Engineer: The target is a chorismate mutase domain-containing protein from unclassified Candidatus Peregrinibacteria, possibly just one domain of it.

Target sequence: MMIDDLRGQIDVLDKKILSLLKERFVIAQQIGDLKKGNDLPVVDEDREALILKKLAEVSIKEGLNPDFVCSVYELIFKESRRLQC

Starting minibinder: SAEERLEVKIDLLVQAHLLIRELRAFPARTGEIRERQRRLEEIARALAEQELSKEELEAILRFLEETAAKIGQAERMAAALRKIREAIDRLQ

Predicted structure:
């Protein structure tokens, strides 16, 4: 198996990752819209902490570094909050 | 047990990341604030990658508590940090 074949597989996975991120941001915006319509705060730090705890647990089971995963999700949360404002 | 220790490490890791978020947003980015952020990033990596003794976990918790107090987050984080302290106290 040549390195270029593996790079092609990575390219496919990257497109899937971007598609899932887009779907997540759309749902986050819909949640944000519902919160504004009900005078609820957009930022939900307790919910984000629960997500991080669950993701750290899943990361360990999947053989992913939980510090890395938490760092990635902090960026995702930052963008989600930006989109909901 | 090893399971209890892992749970403590996960809980500390989450609090470290939340505190790093607060430090990044802190208006007065002094040398001390930047150094505390750097240290927390090292701590988060250690929590994910290293075996840590009870004493090391206690030192990490104290650093989180002190940093939270420094930036006005002590009351907000108190319940979570108290639960972690109780869990560390139960470790062998």
């Amino acid at each position: 198996m040549m390195i270029d074949d593996l790079r092609g597989q990575i390219d496919v996975l990257d497109k899937k990752i971007l598609s899932l991120l887009k779907e997540r941001f759309v749902i986050a915006q819909q949640i944000g819209d519902l919160k504004k319509g009900n005078d609820l705060p957009v930022v939900d730090e307790d919910r984000e902490a629960l997500i991080l705890k669950k993701l750290a647990e899943v990361s360990i089971k999947e053989g992913l570094n939980p510090d890395f995963v938490c760092s990635v999700y902090e960026l995702i949360f930052k963008e989600s909050r930006r989109l909901q404002c | 047990s090893a399971e209890e220790r892992l749970e403590v490490k996960i809980d500390l890791l989450v609090q470290a990341h939340l505190l790093i978020r607060e430090l990044r947003a802190f208006p007065a980015r002094t040398g001390e604030i930047r150094e505390r952020q750097r240290r927390l990033e090292e701590i988060a990596r250690a929590l994910a990658e290293q075996e840590l003794s009870k004493e090391e976990l206690e030192a990490i918790l104290r650093f989180l508590e002190e940093t939270a107090a420094k930036i006005g987050q002590a009351e907000r984080m108190a319940a979570a940090l108290r639960k972690i302290r109780e869990a560390i106290d139960r470790l062998q």

Analyst: Nothing here comes from an assay, as every structure and effect on binding is a model's prediction.

Engineer: Is A44M, in the binder's second helix, an improvement over the starting design, our first reference?

Analyst: No, it's predicted to be a large step backward. Alanine only grazes the target's D67, and with methionine the complex cannot be modelled reliably. There may be no room for a long side chain.

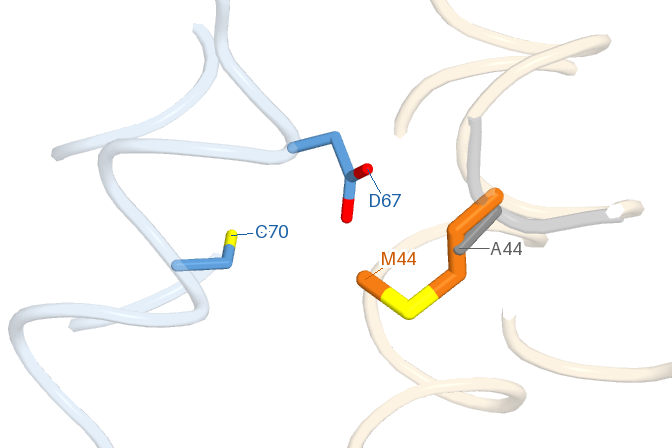
A44M overlaid on the earlier pose near target D67 and C70, with the old side chain gray, the new one orange and target residues blue. Here and below, any dashes link polar atoms that lie close in one sampled model; some don't hold up in repeat predictions, and the text doesn't count them.

Engineer: Does R21L, in the first helix, bind less or more avidly than the reference?

Analyst: Far less avidly, by prediction. Arginine forms salt bridges with the target's E48 and E74, despite the like charge of nearby R81. Leucine instead rests against target F77, K78 and R81, which apparently cannot make up for the lost charge pairs.

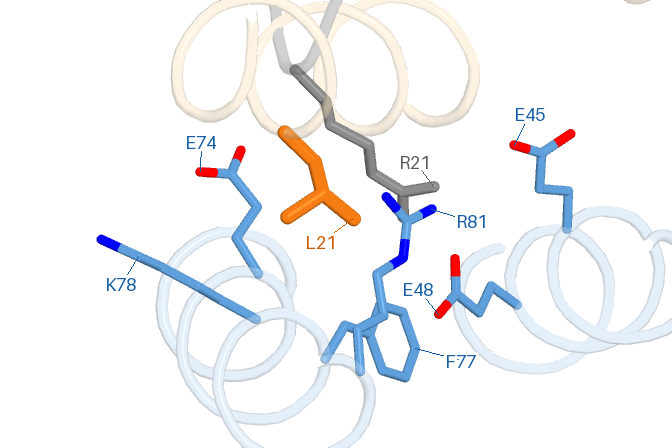
R21L with target E45, E48, E74, F77, K78 and R81.

Engineer: Would binding suffer with H17S?

Analyst: Yes, it's expected to suffer badly. This first-helix histidine hydrogen-bonds to the target's D67 and lies against C70 and S71. Serine leaves no dependable binding arrangement, probably because it is too short to do both jobs.

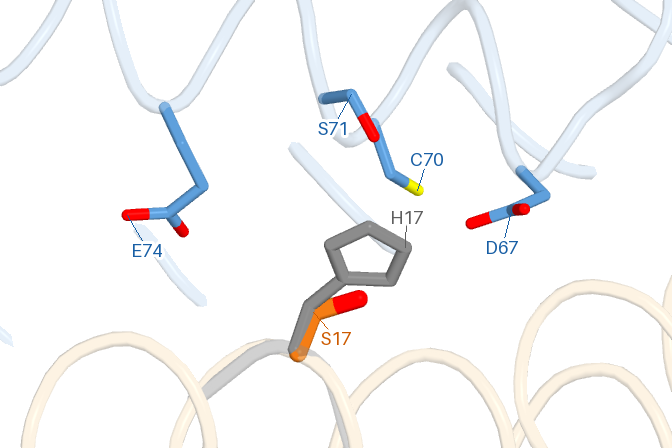
H17S overlaid on the earlier pose near target D67, C70, S71 and E74.

Engineer: Does L6F, near the start of that helix, improve on the reference?

Analyst: No, it's a major predicted setback. Both side chains lean on the target's I60, and binder I10 gains contact with target A56. The contacts don't explain the loss, though a rigid ring may fit poorly.

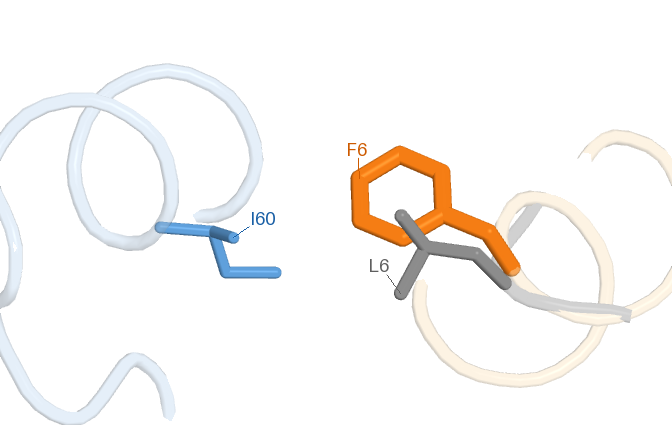
L6F beside target I60.

Engineer: Does A48V bind less or more avidly?

Analyst: Much less avidly in the model. This second-helix alanine nestles against the target's P66 and D67, and valine yields no trustworthy complex. That suggests a fit too close for branching.

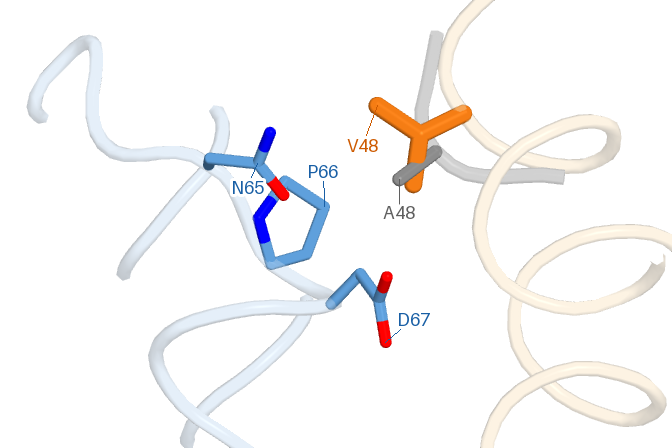
A48V with target N65, P66 and D67.

Engineer: Would L13V hurt binding?

Analyst: Yes, severely, according to the prediction. Leucine reaches from the first helix onto the target's P66 and D67. The shorter valine only brushes those and C70, while binder V14 loses target A49. Reach seems to matter here.

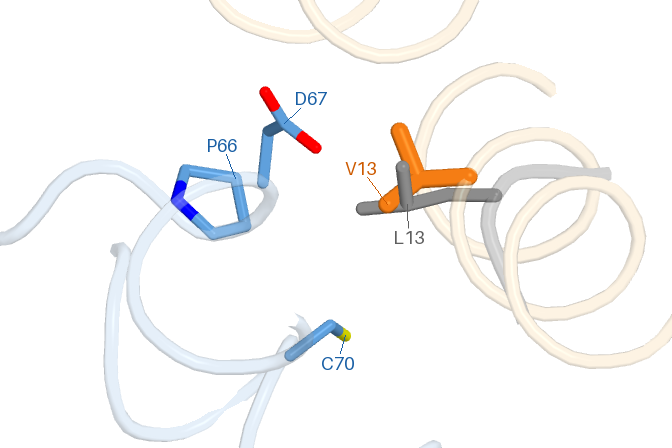
L13V with target P66, D67 and C70.

Engineer: Is Q15R an improvement?

Analyst: Yes, a predicted improvement, and it becomes the reference. This first-helix glutamine has no lasting target contact, and arginine just skims the target's A49. So light a touch explains little, although positive charge might suit the acidic target surface nearby.

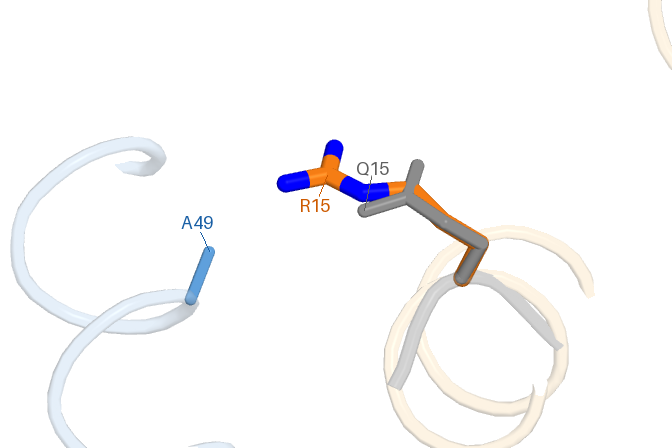
Q15R beside target A49.

Engineer: With R15 in place, does Q73E bind less or more avidly?

Analyst: Far less avidly, as computed. Neither residue at this fourth-helix position holds a target contact, so the cause is unclear. Added negative charge could be unwelcome near the target's glutamates.

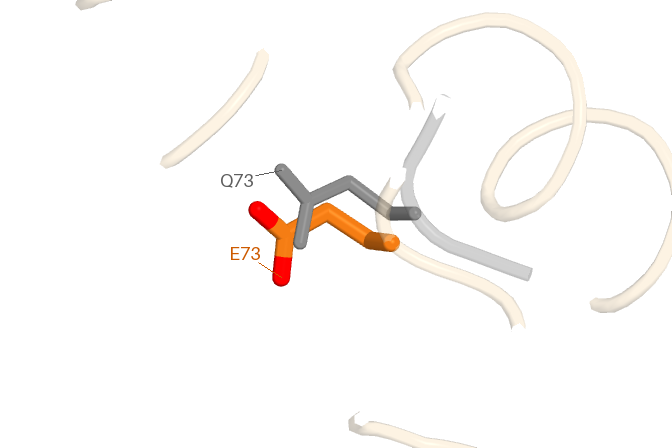
Q73E, with no target residue close enough to draw.

Engineer: Would binding suffer with L13F?

Analyst: Yes, the predicted loss is large. Leucine's fit against the target's P66 and D67 gives way to an uncertain placement of the binder. Taken with valine, this suggests a site that tolerates neither less reach nor more bulk.

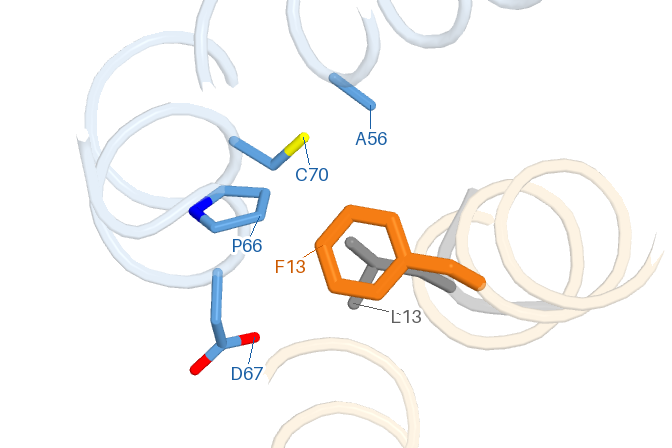
L13F with target A56, P66, D67 and C70.

Engineer: Does A48E beat the reference?

Analyst: No, it's modelled as far worse, with no reliable docking. Glutamate puts bulk and negative charge where alanine meets the target's P66 and acidic D67. Since neutral valine also fares badly, size alone may be enough.

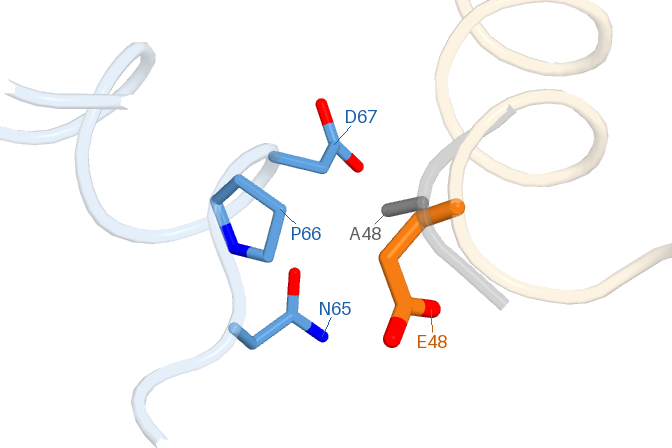
A48E with target N65, P66 and D67.

Engineer: Is V14A a looser or tighter binder?

Analyst: Much looser, by prediction. Valine, midway along the first helix, covers the target's A49, L52 and K53, while alanine keeps only L52. Binder R21 also trades target E74 for E45, so the lost bulk seems to unsettle the helix.

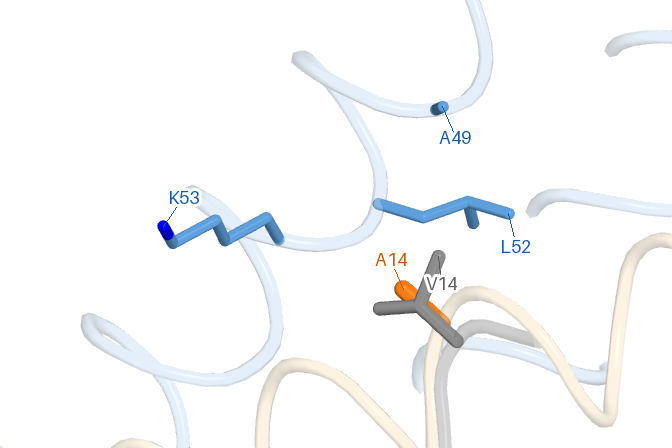
V14A with target A49, L52 and K53.

Engineer: Would I10A cost any binding?

Analyst: Yes, binding is expected to weaken. Isoleucine, one turn earlier, sits against the target's E57 and I60, whereas alanine hardly reaches A56 and E57. Binder L6, D11 and L13 gain packing, but apparently too little to compensate.

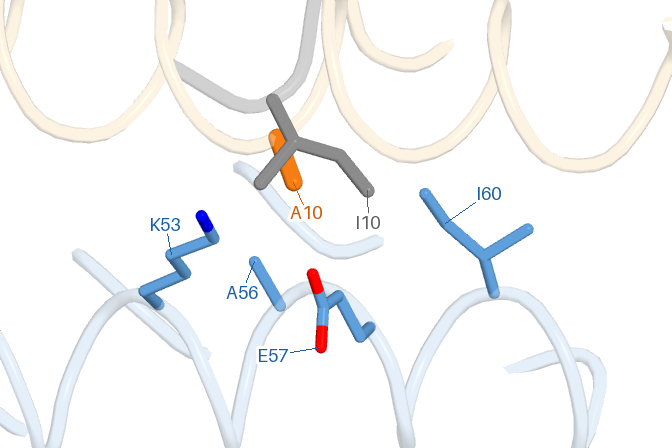
I10A with target K53, A56, E57 and I60.

Engineer: Is R21W an improvement?

Analyst: No, predicted binding falls sharply. Tryptophan spreads over the target's E74, F77, K78 and R81 but gives up the salt bridges to E48 and E74. Binder R24 picks up E74, yet as with leucine, packing seems a poor replacement for charge here.

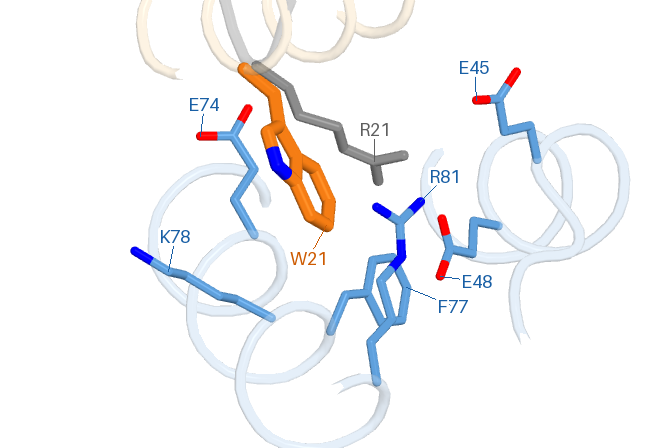
R21W with target E45, E48, E74, F77, K78 and R81.

Engineer: Does H17R bind less or more avidly?

Analyst: Less avidly in the model. Arginine forms salt bridges with the target's D67 and E74 and keeps C70, but histidine's contact with S71 goes. Binder R21 also loses E74, so the two arginines may compete for one partner.

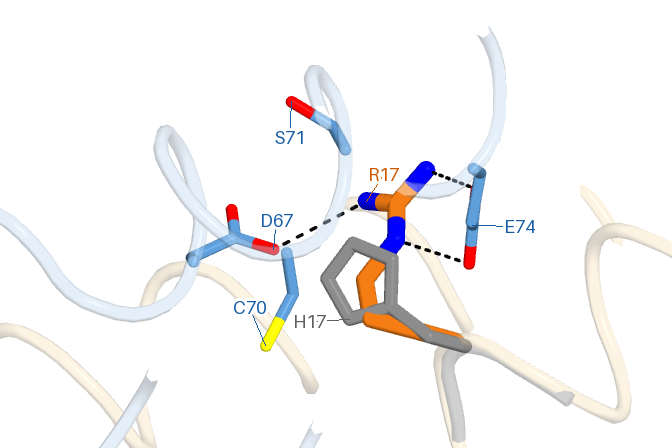
H17R with target D67, C70, S71 and E74.

Engineer: Would binding suffer with L6Q?

Analyst: No, it's predicted to improve, so this candidate becomes the reference. In the R15 design, leucine makes only glancing contact with the target's I60, whereas glutamine settles against it. Phenylalanine also touches I60, so contact alone isn't enough, and a flexible, polar side chain may suit this edge better.

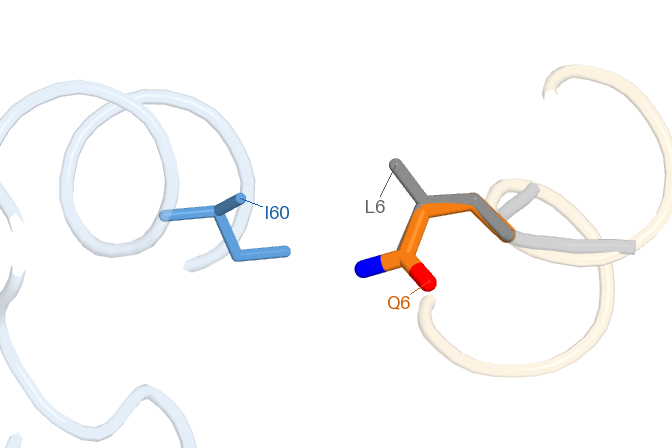
L6Q beside target I60.

Engineer: Does K70V improve on the reference carrying Q6 and R15?

Analyst: No, it's a predicted step backward. Neither residue at this third-helix position engages the target, so contacts offer no explanation. Valine's weak preference for helices or the lost positive charge could contribute.

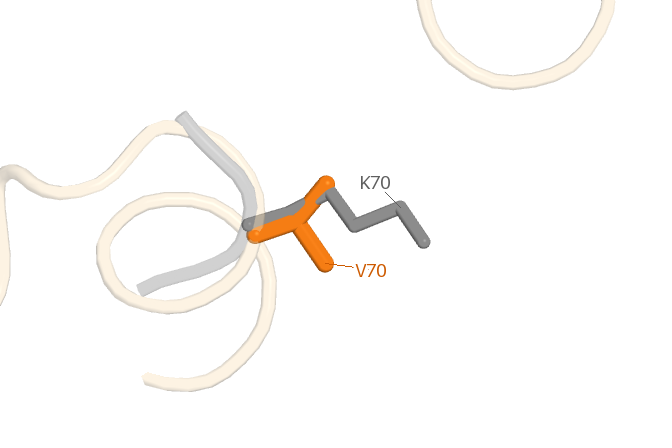
K70V, with no target residue close enough to draw.

Engineer: Does E58A bind less or more avidly?

Analyst: About equally avidly, as computed, so the reference stays. This third-helix position has no steady target contact before or after, and its charge appears dispensable.

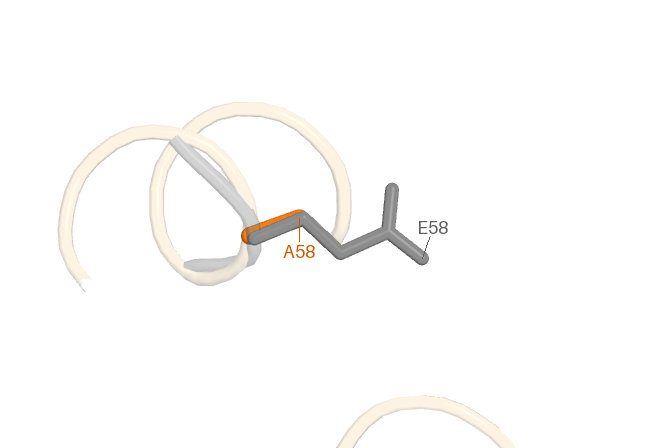
E58A, with no target residue close enough to draw.

Engineer: Would A78G hurt binding?

Analyst: No, it's expected to hold steady, and the reference is unchanged. Neither residue at this fourth-helix position engages the target. Glycine can loosen a helix, but no cost shows here.

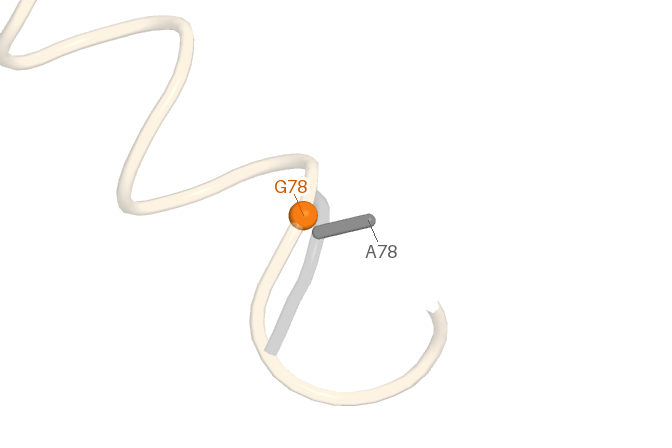
A78G, with no target residue close enough to draw.

Engineer: Is E51P an improvement?

Analyst: No, it's predicted to be on par and isn't kept. The position lies in a binder loop, without lasting target contact either way, and loops often accommodate proline.

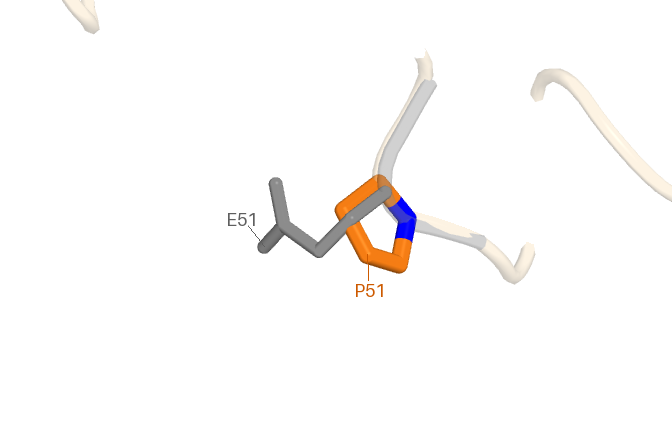
E51P, with no target residue close enough to draw.

Engineer: Which design comes out best overall?

Analyst: The one carrying the substitutions L6Q and Q15R. It is predicted to bind better than the start, with a confidently modelled interface.

Its sequence is: SAEERQEVKIDLLVRAHLLIRELRAFPARTGEIRERQRRLEEIARALAEQELSKEELEAILRFLEETAAKIGQAERMAAALRKIREAIDRLQ

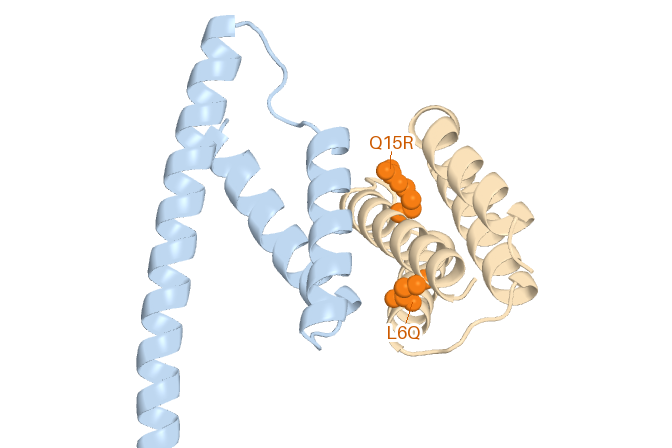
The whole final complex, with the target pale blue, the binder pale orange and the side chains that differ from the start as orange spheres.

Engineer: What does this target want from a binder?

Analyst: The predictions favor a first helix with closely sized hydrophobic side chains. Binder I10 lies on target K53, E57 and I60, L13 on P66, D67 and C70, and V14 on A49, L52 and K53. They also favor histidine at 17, hydrogen-bonding to target D67, and arginine at 21, bridging target E48 and E74. At the margins, glutamine is preferred at 6 and arginine at 15.

Binder E7 and D11 pair with target K53, binder R76 pairs with target E45, binder E49 hydrogen-bonds to target N65, and binder L18 rests on target A49 and L52, though no candidate substitutes these.

The predictions argue against enlarging the binder's alanines at 44 and 48, shrinking 10, 13 or 14, placing phenylalanine at 6 or 13, or trading the charge at 21 for hydrophobic packing. Even without target contacts, they disfavor glutamate at binder position 73 and valine at 70.